# Fitting a helical minibinder to a face of strands and loops

How does a small helical protein grip a surface that mixes exposed hydrophobic groups with hydroxyls and charges? Covering the former is favorable, but each polar group buried alongside them gives up water and needs a new partner.

Our target is a carboxypeptidase regulatory-like domain-containing protein from Caulifigura coniformis, and our binder has 67 residues. Every structure and outcome here is a computer's prediction, with nothing measured at the bench.

The target sequence: MSTPARSSLTAAIVLMASLTGCSGGVELNRREVRGSVTMKGEPLETGTVTLFPLGNGHVASGRIENGTFLIEQAFGPIPGDYRVEITGQKSTGKMIRVEEPGAEPREVAETKSIVPGEYNERSTLALTVGEKETVVEQSFELK

The starting binder: DELRDEALDAYRRFIERYGKPEAFEELLKRLARMRADDQLRAFKRMLEHAERSGDYEGNFEALMRFR

Predicted starting complex, target first:
């Protein structure tokens, strides 16, 4: 009588879910990444976290502000392994005048880099983005 | 000076391959405004990653979010 539609019905349901995954401006395969960053126990006030794929994938990055960073899902990494680079700066307390070609002179806060090269140029920091989570929480405590 | 020249070379190659006019001026402004060597080296590494991977669109989006 009724078909034992085990495989056929299951396959149809899976296809519907897959089609839903292709529906919009946010790829379901991308993940949001967020967390905190400290340097010698102090929150990094400003900087950048950058994820370089070790395999397939694309680079993703997010701004560090007030010790935290966010890489929005729309621009986030796909599942895989990543090499992580972190740069960070701290205000010196001085203002400097910047004059650049094609721009009006302006005053900006002077900053200095406070994250050593072993966390960027020579970084061995890593992040694995799993298949199952849609938000990756990862903090970095740099020494 | 040598580091900035290397970054400018990487930028030129990126723009030639990416081919979108809006990227030309904005990324050049970003590069010209970088004052810390570690930022400049990181920016250069991202440009070079685009070249190695062929993923110019993804790297452009990441470069625009690098500050």
């Amino acid at each position: 009588m009724s078909t034992p539609a085990r495989s056929s019905l299951t396959a149809a349901i899976v296809l519907m879910a897959s089609l839903t995954g292709c529906s919009g401006g946010v790829e379901l395969n991308r993940r949001e990444v967020r967390g905190s960053v400290t340097m010698k126990g102090e929150p990094l006030e400003t900087g950048t976290v950058t994820l370089f794929p070790l395999g397939n994938g694309h680079v993703a990055s997010g701004r560090i502000e007030n010790g935290t960073f966010l890489i929005e899902q729309a621009f986030g990494p796909i599942p895989g392994d990543y090499r992580v680079e972190i740069t960070g700066q701290k205000s010196t307390g001085k203002m400097i005048r910047v004059e650049e070609p094609g721009a009006e002179p302006r005053e900006v806060a002077e900053t200095k880099s406070i994250v050593p090269g072993e966390y960027n140029e020579r970084s061995t920091l890593a992040l694995t983005v799993g298949e199952k989570e849609t938000v990756v929480e990862q903090s970095f405590e740099l020494k | 000076d040598e580091l900035r020249d290397e970054a400018l070379d990487a930028y030129r190659r990126f723009i030639e391959r990416y081919g979108k006019p809006e990227a030309f001026e904005e990324l050049l402004k970003r590069l010209a405004r970088m004052r810390a060597d570690d930022q400049l080296r990181a920016f250069k590494r991202m440009l070079e990653h685009a070249e190695r991977s062929g993923d110019y669109e993804g790297n452009f989006e990441a470069l625009m979010r690098f500050r």

Each trial applies swaps to the best design so far, the parent. Residues belong to the binder unless we call them the target's.

## Trial 1: p.Asp38Leu + p.Asn59Phe

With these swaps in place, predicted binding falls sharply. In helix 3, Asp38 rests against target Thr87 and hydrogen-bonds to target Ser113. Leucine lies along target Thr87, Gly88 and Gln89 but cannot make that bond. In helix 4, phenylalanine loses Asn59's contact with target Val59, and the binder shifts. Added hydrophobic surface seems a poor trade here, though either swap could be responsible.

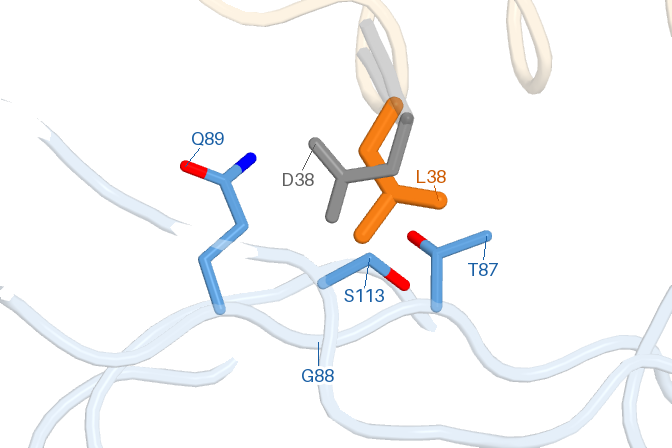
The p.Asp38Leu swap near target Thr87, Gln89 and Ser113, with the old binder laid onto the new pose, the old side chain gray, the new orange and the target blue. The close-ups each come from a single predicted structure, whose polar contacts are dashed; the text follows the consensus of the predictions, so the two can differ.

## Trial 2: p.Asp38Asn + p.Ala62Arg

Carrying this pair, the binder is predicted to be greatly impaired relative to the parent, and it cannot be placed reliably. Asparagine keeps Asp38's size but drops its charge. Ala62, in helix 4, nestles against target Val59 and Ala60, where a long arginine may not fit.

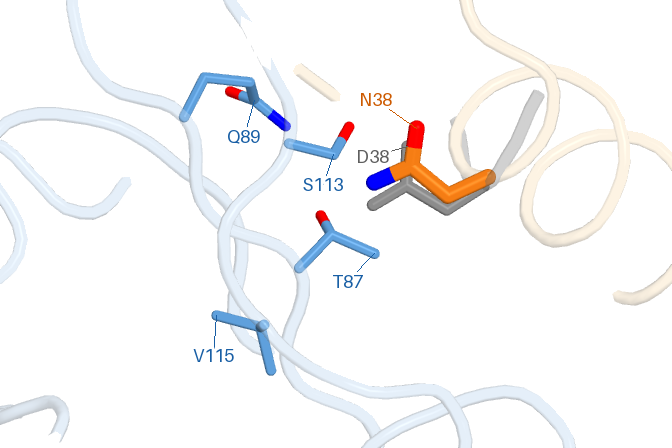
The p.Asp38Asn swap near target Thr87, Gln89 and Ser113, with the variant laid onto the parent's pose.

## Trial 3: p.Arg41Gln + p.His49Asn

Consider these swaps in helix 3. Predicted affinity is much lowered, and no trustworthy pose emerges. Arg41 only grazes target Glu121, whereas His49 covers target Phe52, Pro53 and Val59. Losing a flat ring from that hydrophobic patch is the likelier cost.

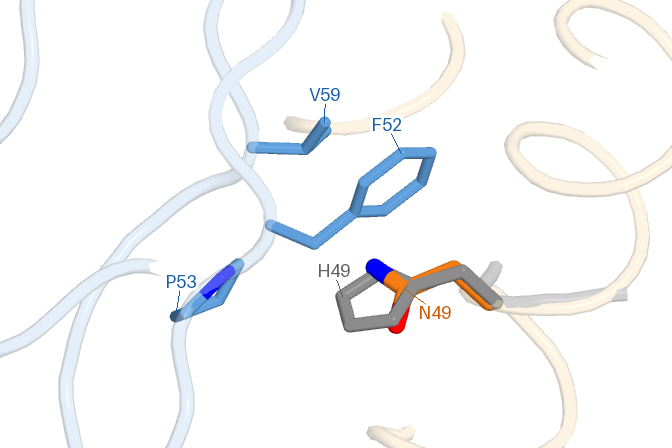
The p.His49Asn swap beside target Phe52, Pro53 and Val59.

## Trial 4: p.Met46Phe + p.Arg67Trp

Should these swaps be adopted, the target is expected to be held more weakly. Flexible Met46, in helix 3, lies over target Thr50 and Phe52; the stiffer phenylalanine meets target Val59 instead. At the C-terminus, tryptophan gives up Arg67's contact with target Arg63 and only brushes the surface. Bulk apparently does not ensure fit.

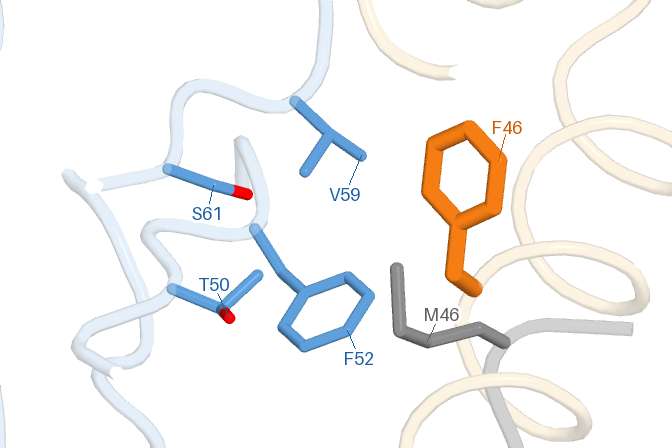
The p.Met46Phe swap among target Thr50, Phe52, Val59 and Ser61.

## Trial 5: p.Arg33Ala + p.Ala42Gln + p.Ala62Thr

Under these swaps, predicted affinity goes up. Ala42, in helix 3, hardly reaches the target, but glutamine hydrogen-bonds to target Thr48, Thr50 and Glu85. An amide both donates and accepts, which suits hydroxyls beside a carboxylate. Thr62 keeps alanine's contacts with target Val59 and Ala60 and bonds to that valine's backbone, while the earlier backbone bond to target Ser61 goes.

In helix 2, Ala33 surrenders a salt bridge to target Glu100 but also removes a positive charge near target Arg106. The new hydrogen bonds plausibly explain the gain, though no swap is tested alone. All three enter the parent.

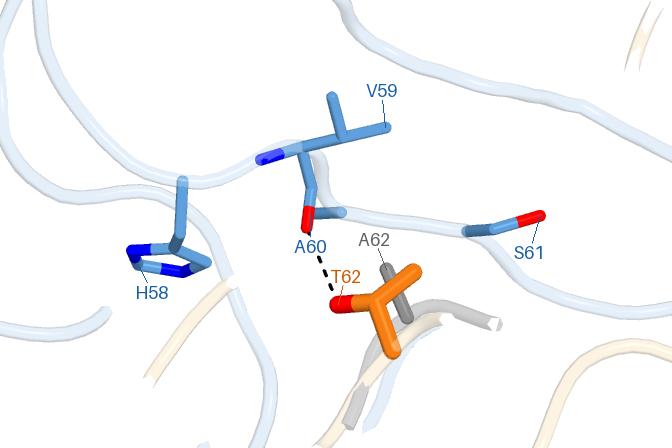
The p.Ala62Thr swap beside target Val59, Ala60 and Ser61.

## Trial 6: p.Met34Ile + p.Phe43Tyr

Assessed against the parent, this variant is predicted to bind more strongly. Neither loop position 34 nor position 43 in helix 3 holds a lasting contact with the target, before or after. Elsewhere, Gln39 gains hydrogen bonds to target Thr87 and Gln89, while His49 loses one to the backbone of target Gly57. The swaps may alter how helix 3 sits, but that is inference. Both carry forward.

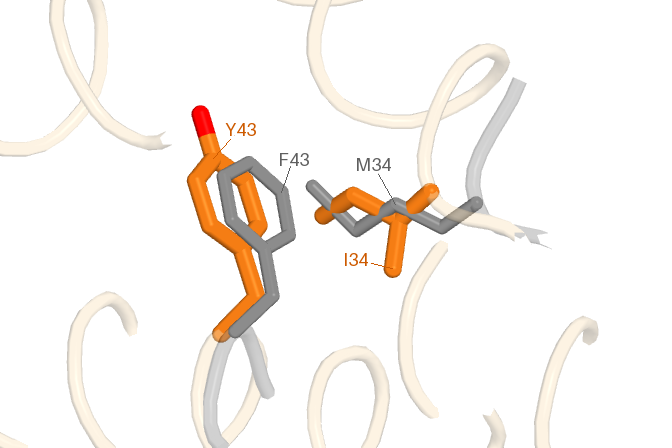
The p.Met34Ile + p.Phe43Tyr swaps, with no target residue close enough to draw.

## Trial 7: p.Arg17Gln + p.Asn59Ser

With this pair in place, modelled binding rises. Position 17, in helix 1, stays off the interface. Serine actually gives up Asn59's contact with target His58 and its bond to the backbone of target Val59. Meanwhile Asp38 gains a hydrogen bond to target Gln89, Asp55 gains one to target His58, and Gln39 loses its bond to target Thr87. Any benefit looks indirect. Both swaps join the parent.

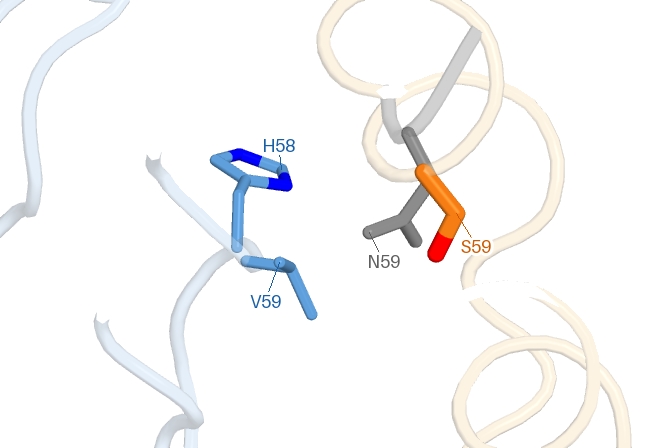
The p.Asn59Ser swap near target His58 and Val59.

## Trial 8: p.Gln39Ser + p.Glu57Gln

Carrying these swaps, the binder is heavily impaired in predicted binding. Gln39 leans on target Thr87 and hydrogen-bonds to target Gln89. Serine, also polar, does neither, presumably because it is too short. Position 57, in helix 4, has no regular partner in either form, so suspicion falls on the lost reach.

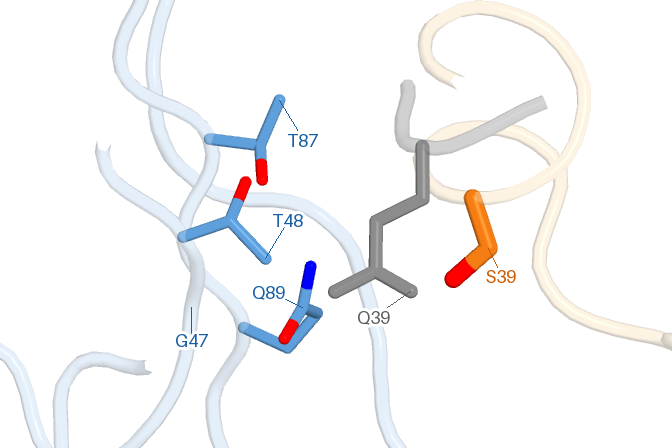
The p.Gln39Ser swap near target Thr87 and Gln89.

## Trial 9: p.Asp38Leu + p.Arg41Thr + p.Asp55Thr

Consider this trio. Computed affinity is far below the parent's, and the binder's placement is uncertain. Leucine cannot supply Asp38's hydrogen bonds to target Gln89 and Ser113. The threonines replace Arg41, marginal at target Glu121, and Asp55, the loop residue bonded to target His58. Disturbing separate polar anchors together may be too much.

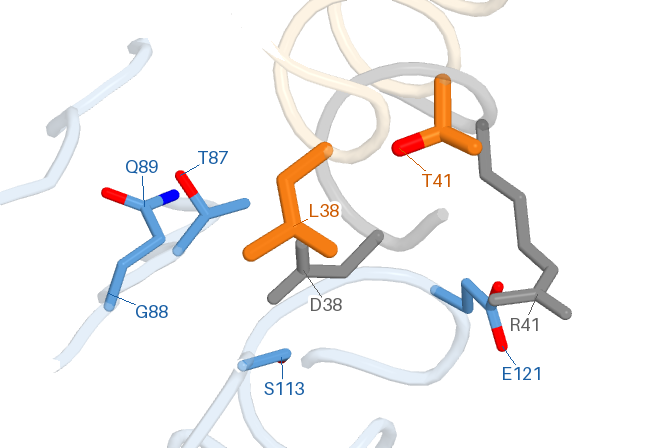
The p.Asp38Leu + p.Arg41Thr swaps near target Thr87, Gln89, Ser113 and Glu121.

## Trial 10: p.Gly58Lys + p.Thr62Ala

Should we adopt these swaps, the predicted hold on the target is much weaker. Gly58, in helix 4, just skims target His58 and Val59; lysine brings a positive charge up against target Arg30. Returning position 62 to alanine removes the bond to target Val59's backbone and the contacts with target Ala60 and Ser61. The binder shifts, and repulsion and lost fit may both contribute.

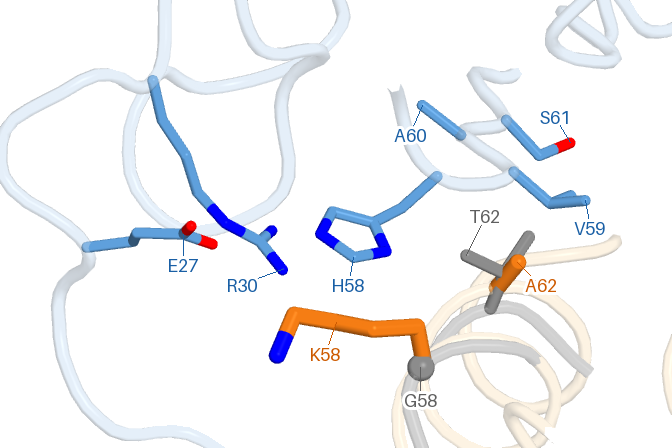
The p.Gly58Lys + p.Thr62Ala swaps near target Arg30, His58, Val59 and Ser61.

## Trial 11: p.Asp38Ile + p.Arg45Leu + p.Glu61Asp

Under these swaps, predicted affinity goes down steeply, leaving no dependable pose. Arg45, in helix 3, lies against target Phe52 and Glu121 and forms a salt bridge with target Glu85. Leucine offers only the hydrophobic part of that service, and isoleucine cannot make Asp38's hydrogen bonds. In helix 4, aspartate shortens Glu61, which pairs with target Arg30. Any of these could matter.

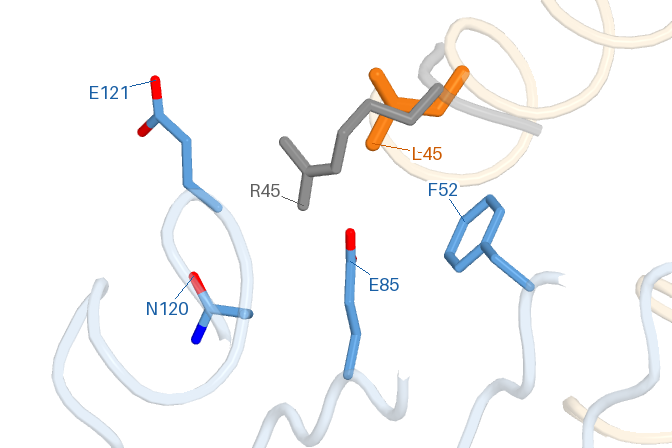
The p.Arg45Leu swap near target Phe52, Glu85 and Glu121, with the variant laid onto the parent's pose.

## Trial 12: p.Gln39Tyr + p.Arg45Glu + p.Phe66Asp

Assessed for binding, this variant is predicted to be far weaker than the parent, and its position is unresolved. Glutamate at 45 would face target Glu85, turning attraction into repulsion. Tyrosine replaces Gln39's slim amide with a large ring, and aspartate puts a charge where Phe66, in the C-terminal tail, covers target Thr48. We cannot divide the blame.

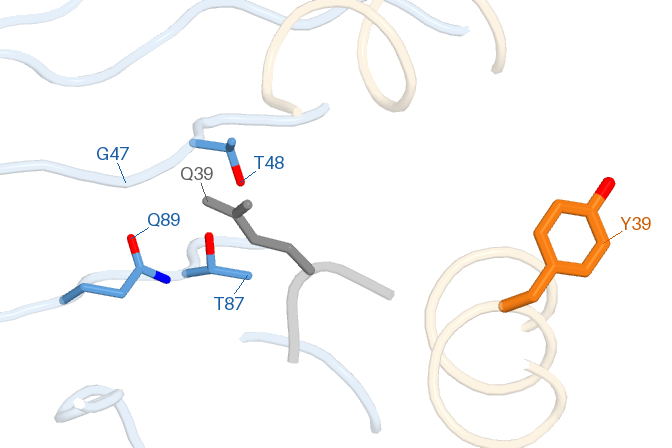
The p.Gln39Tyr swap near target Thr87 and Gln89, with the variant laid onto the parent's pose.

## Trial 13: p.Glu61Asn + p.Phe66Thr

With these swaps in place, predicted binding drops a long way. Neutral asparagine loses Glu61's salt bridge to target Arg30. Threonine leaves target Thr48, where Phe66 sat, and only brushes target Ser61. This end of the binder seems to benefit from a charge pair, a broad ring, or both.

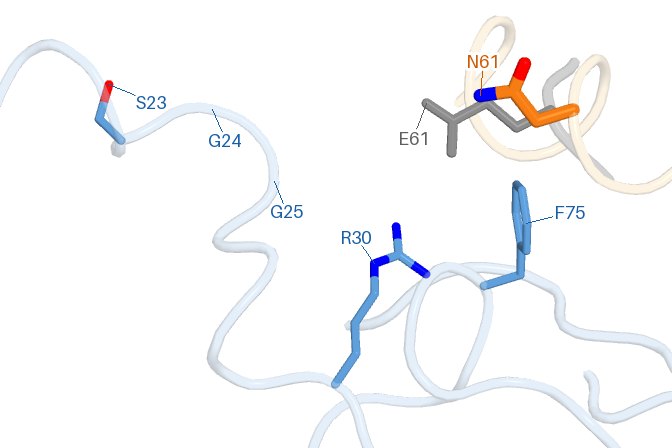
The p.Glu61Asn swap near target Arg30 and Phe75.

## Trial 14: p.Arg35Phe + p.Asp55Met + p.Arg67Ser

Carrying this set, the binder is expected to be severely impaired. In the loop before helix 3, phenylalanine loses Arg35's contact with target Val98. Met55 touches target Gly57 and His58 but lacks aspartate's hydrogen bond, while Ser67 still bonds to target Arg63. Ala36, Asp38 and Gln39 also lose their links to target Gln89, suggesting that this edge of the interface loosens.

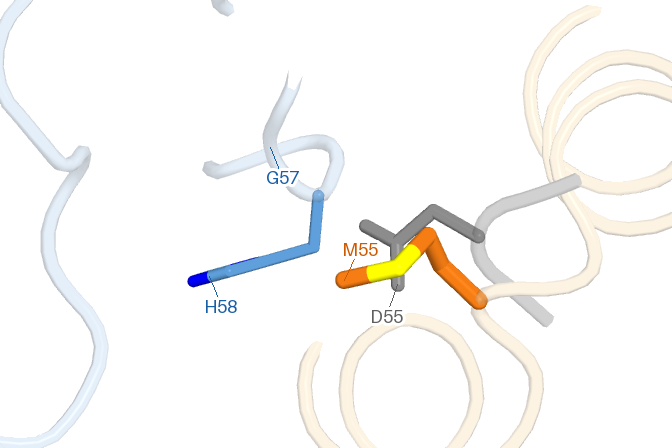
The p.Asp55Met swap beside target Gly57 and His58.

## Trial 15: p.Asp38Leu + p.Phe66Ser

Consider these two swaps. Modelled affinity is greatly lowered, with no convincing arrangement of the complex. Leucine again removes the carboxylate serving target Gln89 and Ser113, and serine removes the ring over target Thr48. Every replacement at 38 or 66 has accompanied a large predicted loss, although always alongside other swaps.

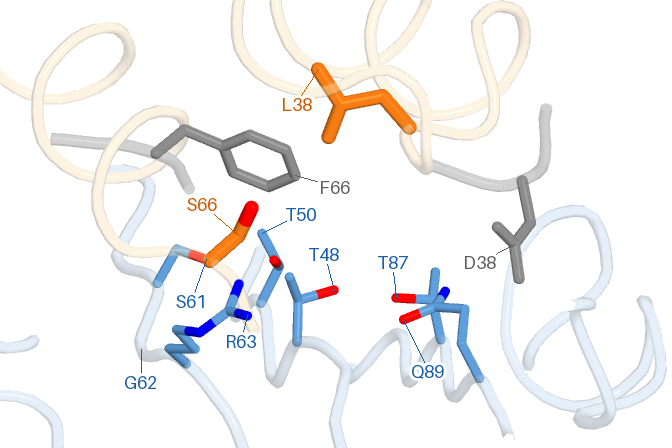
The p.Asp38Leu + p.Phe66Ser swaps near target Thr48, Thr87 and Gln89, with the variant laid onto the parent's pose.

## Trial 16: p.His49Arg + p.Gly58Ala

Should this pair be adopted, the computed grip is much weaker. Arginine keeps none of His49's contacts with target Phe52, Pro53 and Val59. Ala58 finds no lasting partner, and the binder moves. Together with the earlier asparagine, this suggests that the patch prefers a compact ring, though the added methyl at 58 could also interfere.

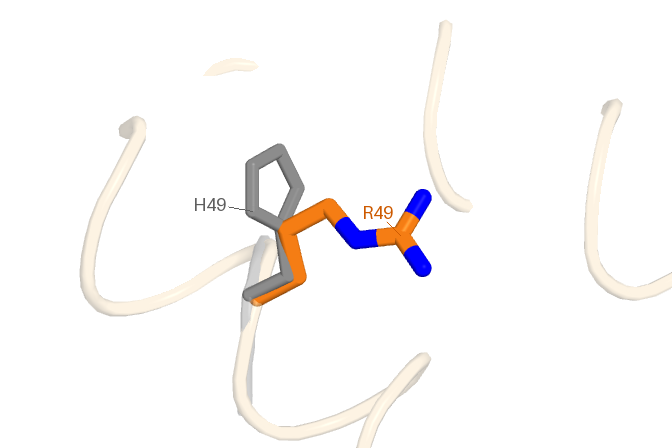
The p.His49Arg swap, with the old binder laid onto the new pose and no target residue close enough to draw.

## Trial 17: p.Arg45Lys + p.Gly58Val

Under these swaps, predicted affinity goes down. Lysine preserves the salt bridge to target Glu85 and the contact with target Phe52, and bonds to the backbone of target Glu121. Val58 meets target His58, but distant contacts with target Val98 and Gln89 disappear. Keeping the charge may explain why this loss is milder than with leucine or glutamate at 45, though the accompanying swaps differ.

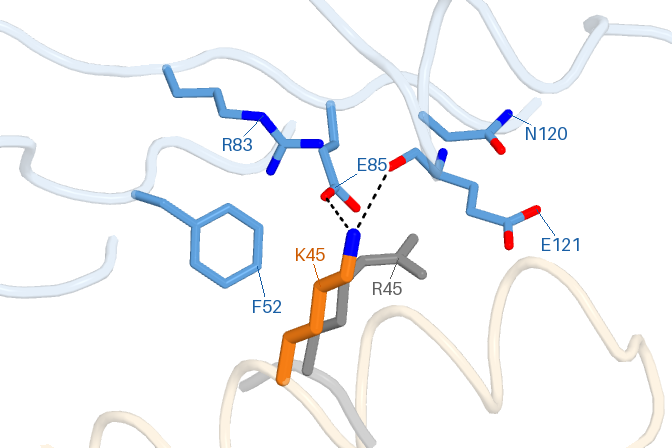
The p.Arg45Lys swap among target Phe52, Arg83, Glu85 and Glu121.

## Trial 18: p.Gln42His + p.Arg65Val

Assessed beside the parent, this variant is predicted to bind far less strongly. Histidine keeps Gln42's bonds to target Thr50 and Glu85 and touches more surface, but misses target Thr48. In helix 4, Arg65 pairs with target Glu72 and lies against target Phe75; short, uncharged valine does neither. The extra contact at 42 apparently cannot offset these losses.

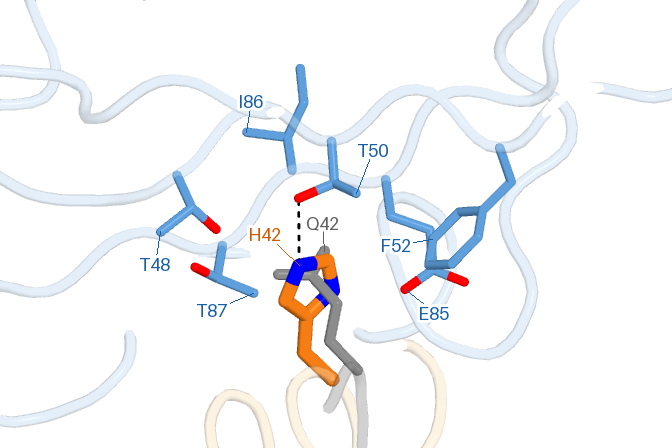
The p.Gln42His swap among target Thr48, Thr50, Phe52 and Glu85.

## Trial 19: p.Ala33Arg + p.Arg67Trp

With these swaps in place, expected binding falls markedly. The restored Arg33 only skirts target Glu100, without recovering its salt bridge. Tryptophan loses Arg67's backbone hydrogen bond to target Arg63 and finds no stable partner. Gln42 and Met46 also stop resting on target Thr50, so the disturbance may reach the center.

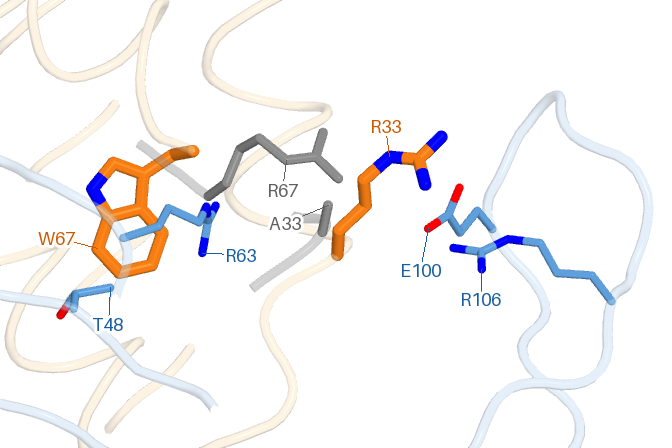
The p.Ala33Arg + p.Arg67Trp swaps near target Arg63, Glu100 and Arg106.

## What this target wants from a binder

The best design is the parent that emerges from trial 7, carrying p.Arg17Gln + p.Arg33Ala + p.Met34Ile + p.Ala42Gln + p.Phe43Tyr + p.Asn59Ser + p.Ala62Thr. It is predicted to bind far better than the start, with a confidently modelled interface.

Its sequence: DELRDEALDAYRRFIEQYGKPEAFEELLKRLAAIRADDQLRQYKRMLEHAERSGDYEGSFETLMRFR

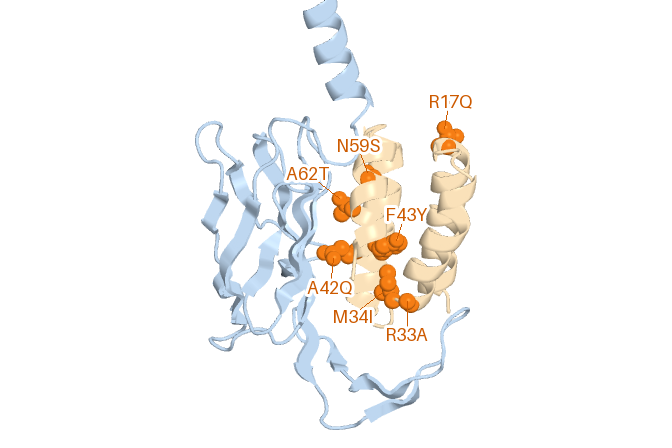
The whole final complex, with the target pale blue, the binder pale orange and side chains that differ from the start as orange spheres.

Since swaps always come in groups, preferences at single positions remain inferences. Along helix 3, the predictions favor polar side chains of the right reach: Asp38 for target Gln89 and Ser113, Gln39 for target Thr87 and Gln89, and Gln42 for target Thr48, Thr50 and Glu85. They favor a long positive side chain at 45 for target Glu85, then flexible Met46 and the His49 ring over target Phe52 and Val59.

Beyond that helix, they favor Asp55 for target His58, glycine at 58, and a small hydrogen-bonding threonine at 62 for target Val59's backbone. Glu61 and Arg65 complement target Arg30 and Glu72, while Phe66 covers target Thr48.

The predictions disfavor trading polar anchors for hydrophobic groups, shortening side chains that need their reach, and adding bulk at 46, 58 or 67. Above all, they favor leaving hydrogen bonds and charge pairs matched, and avoiding a new charge that faces its like on the target.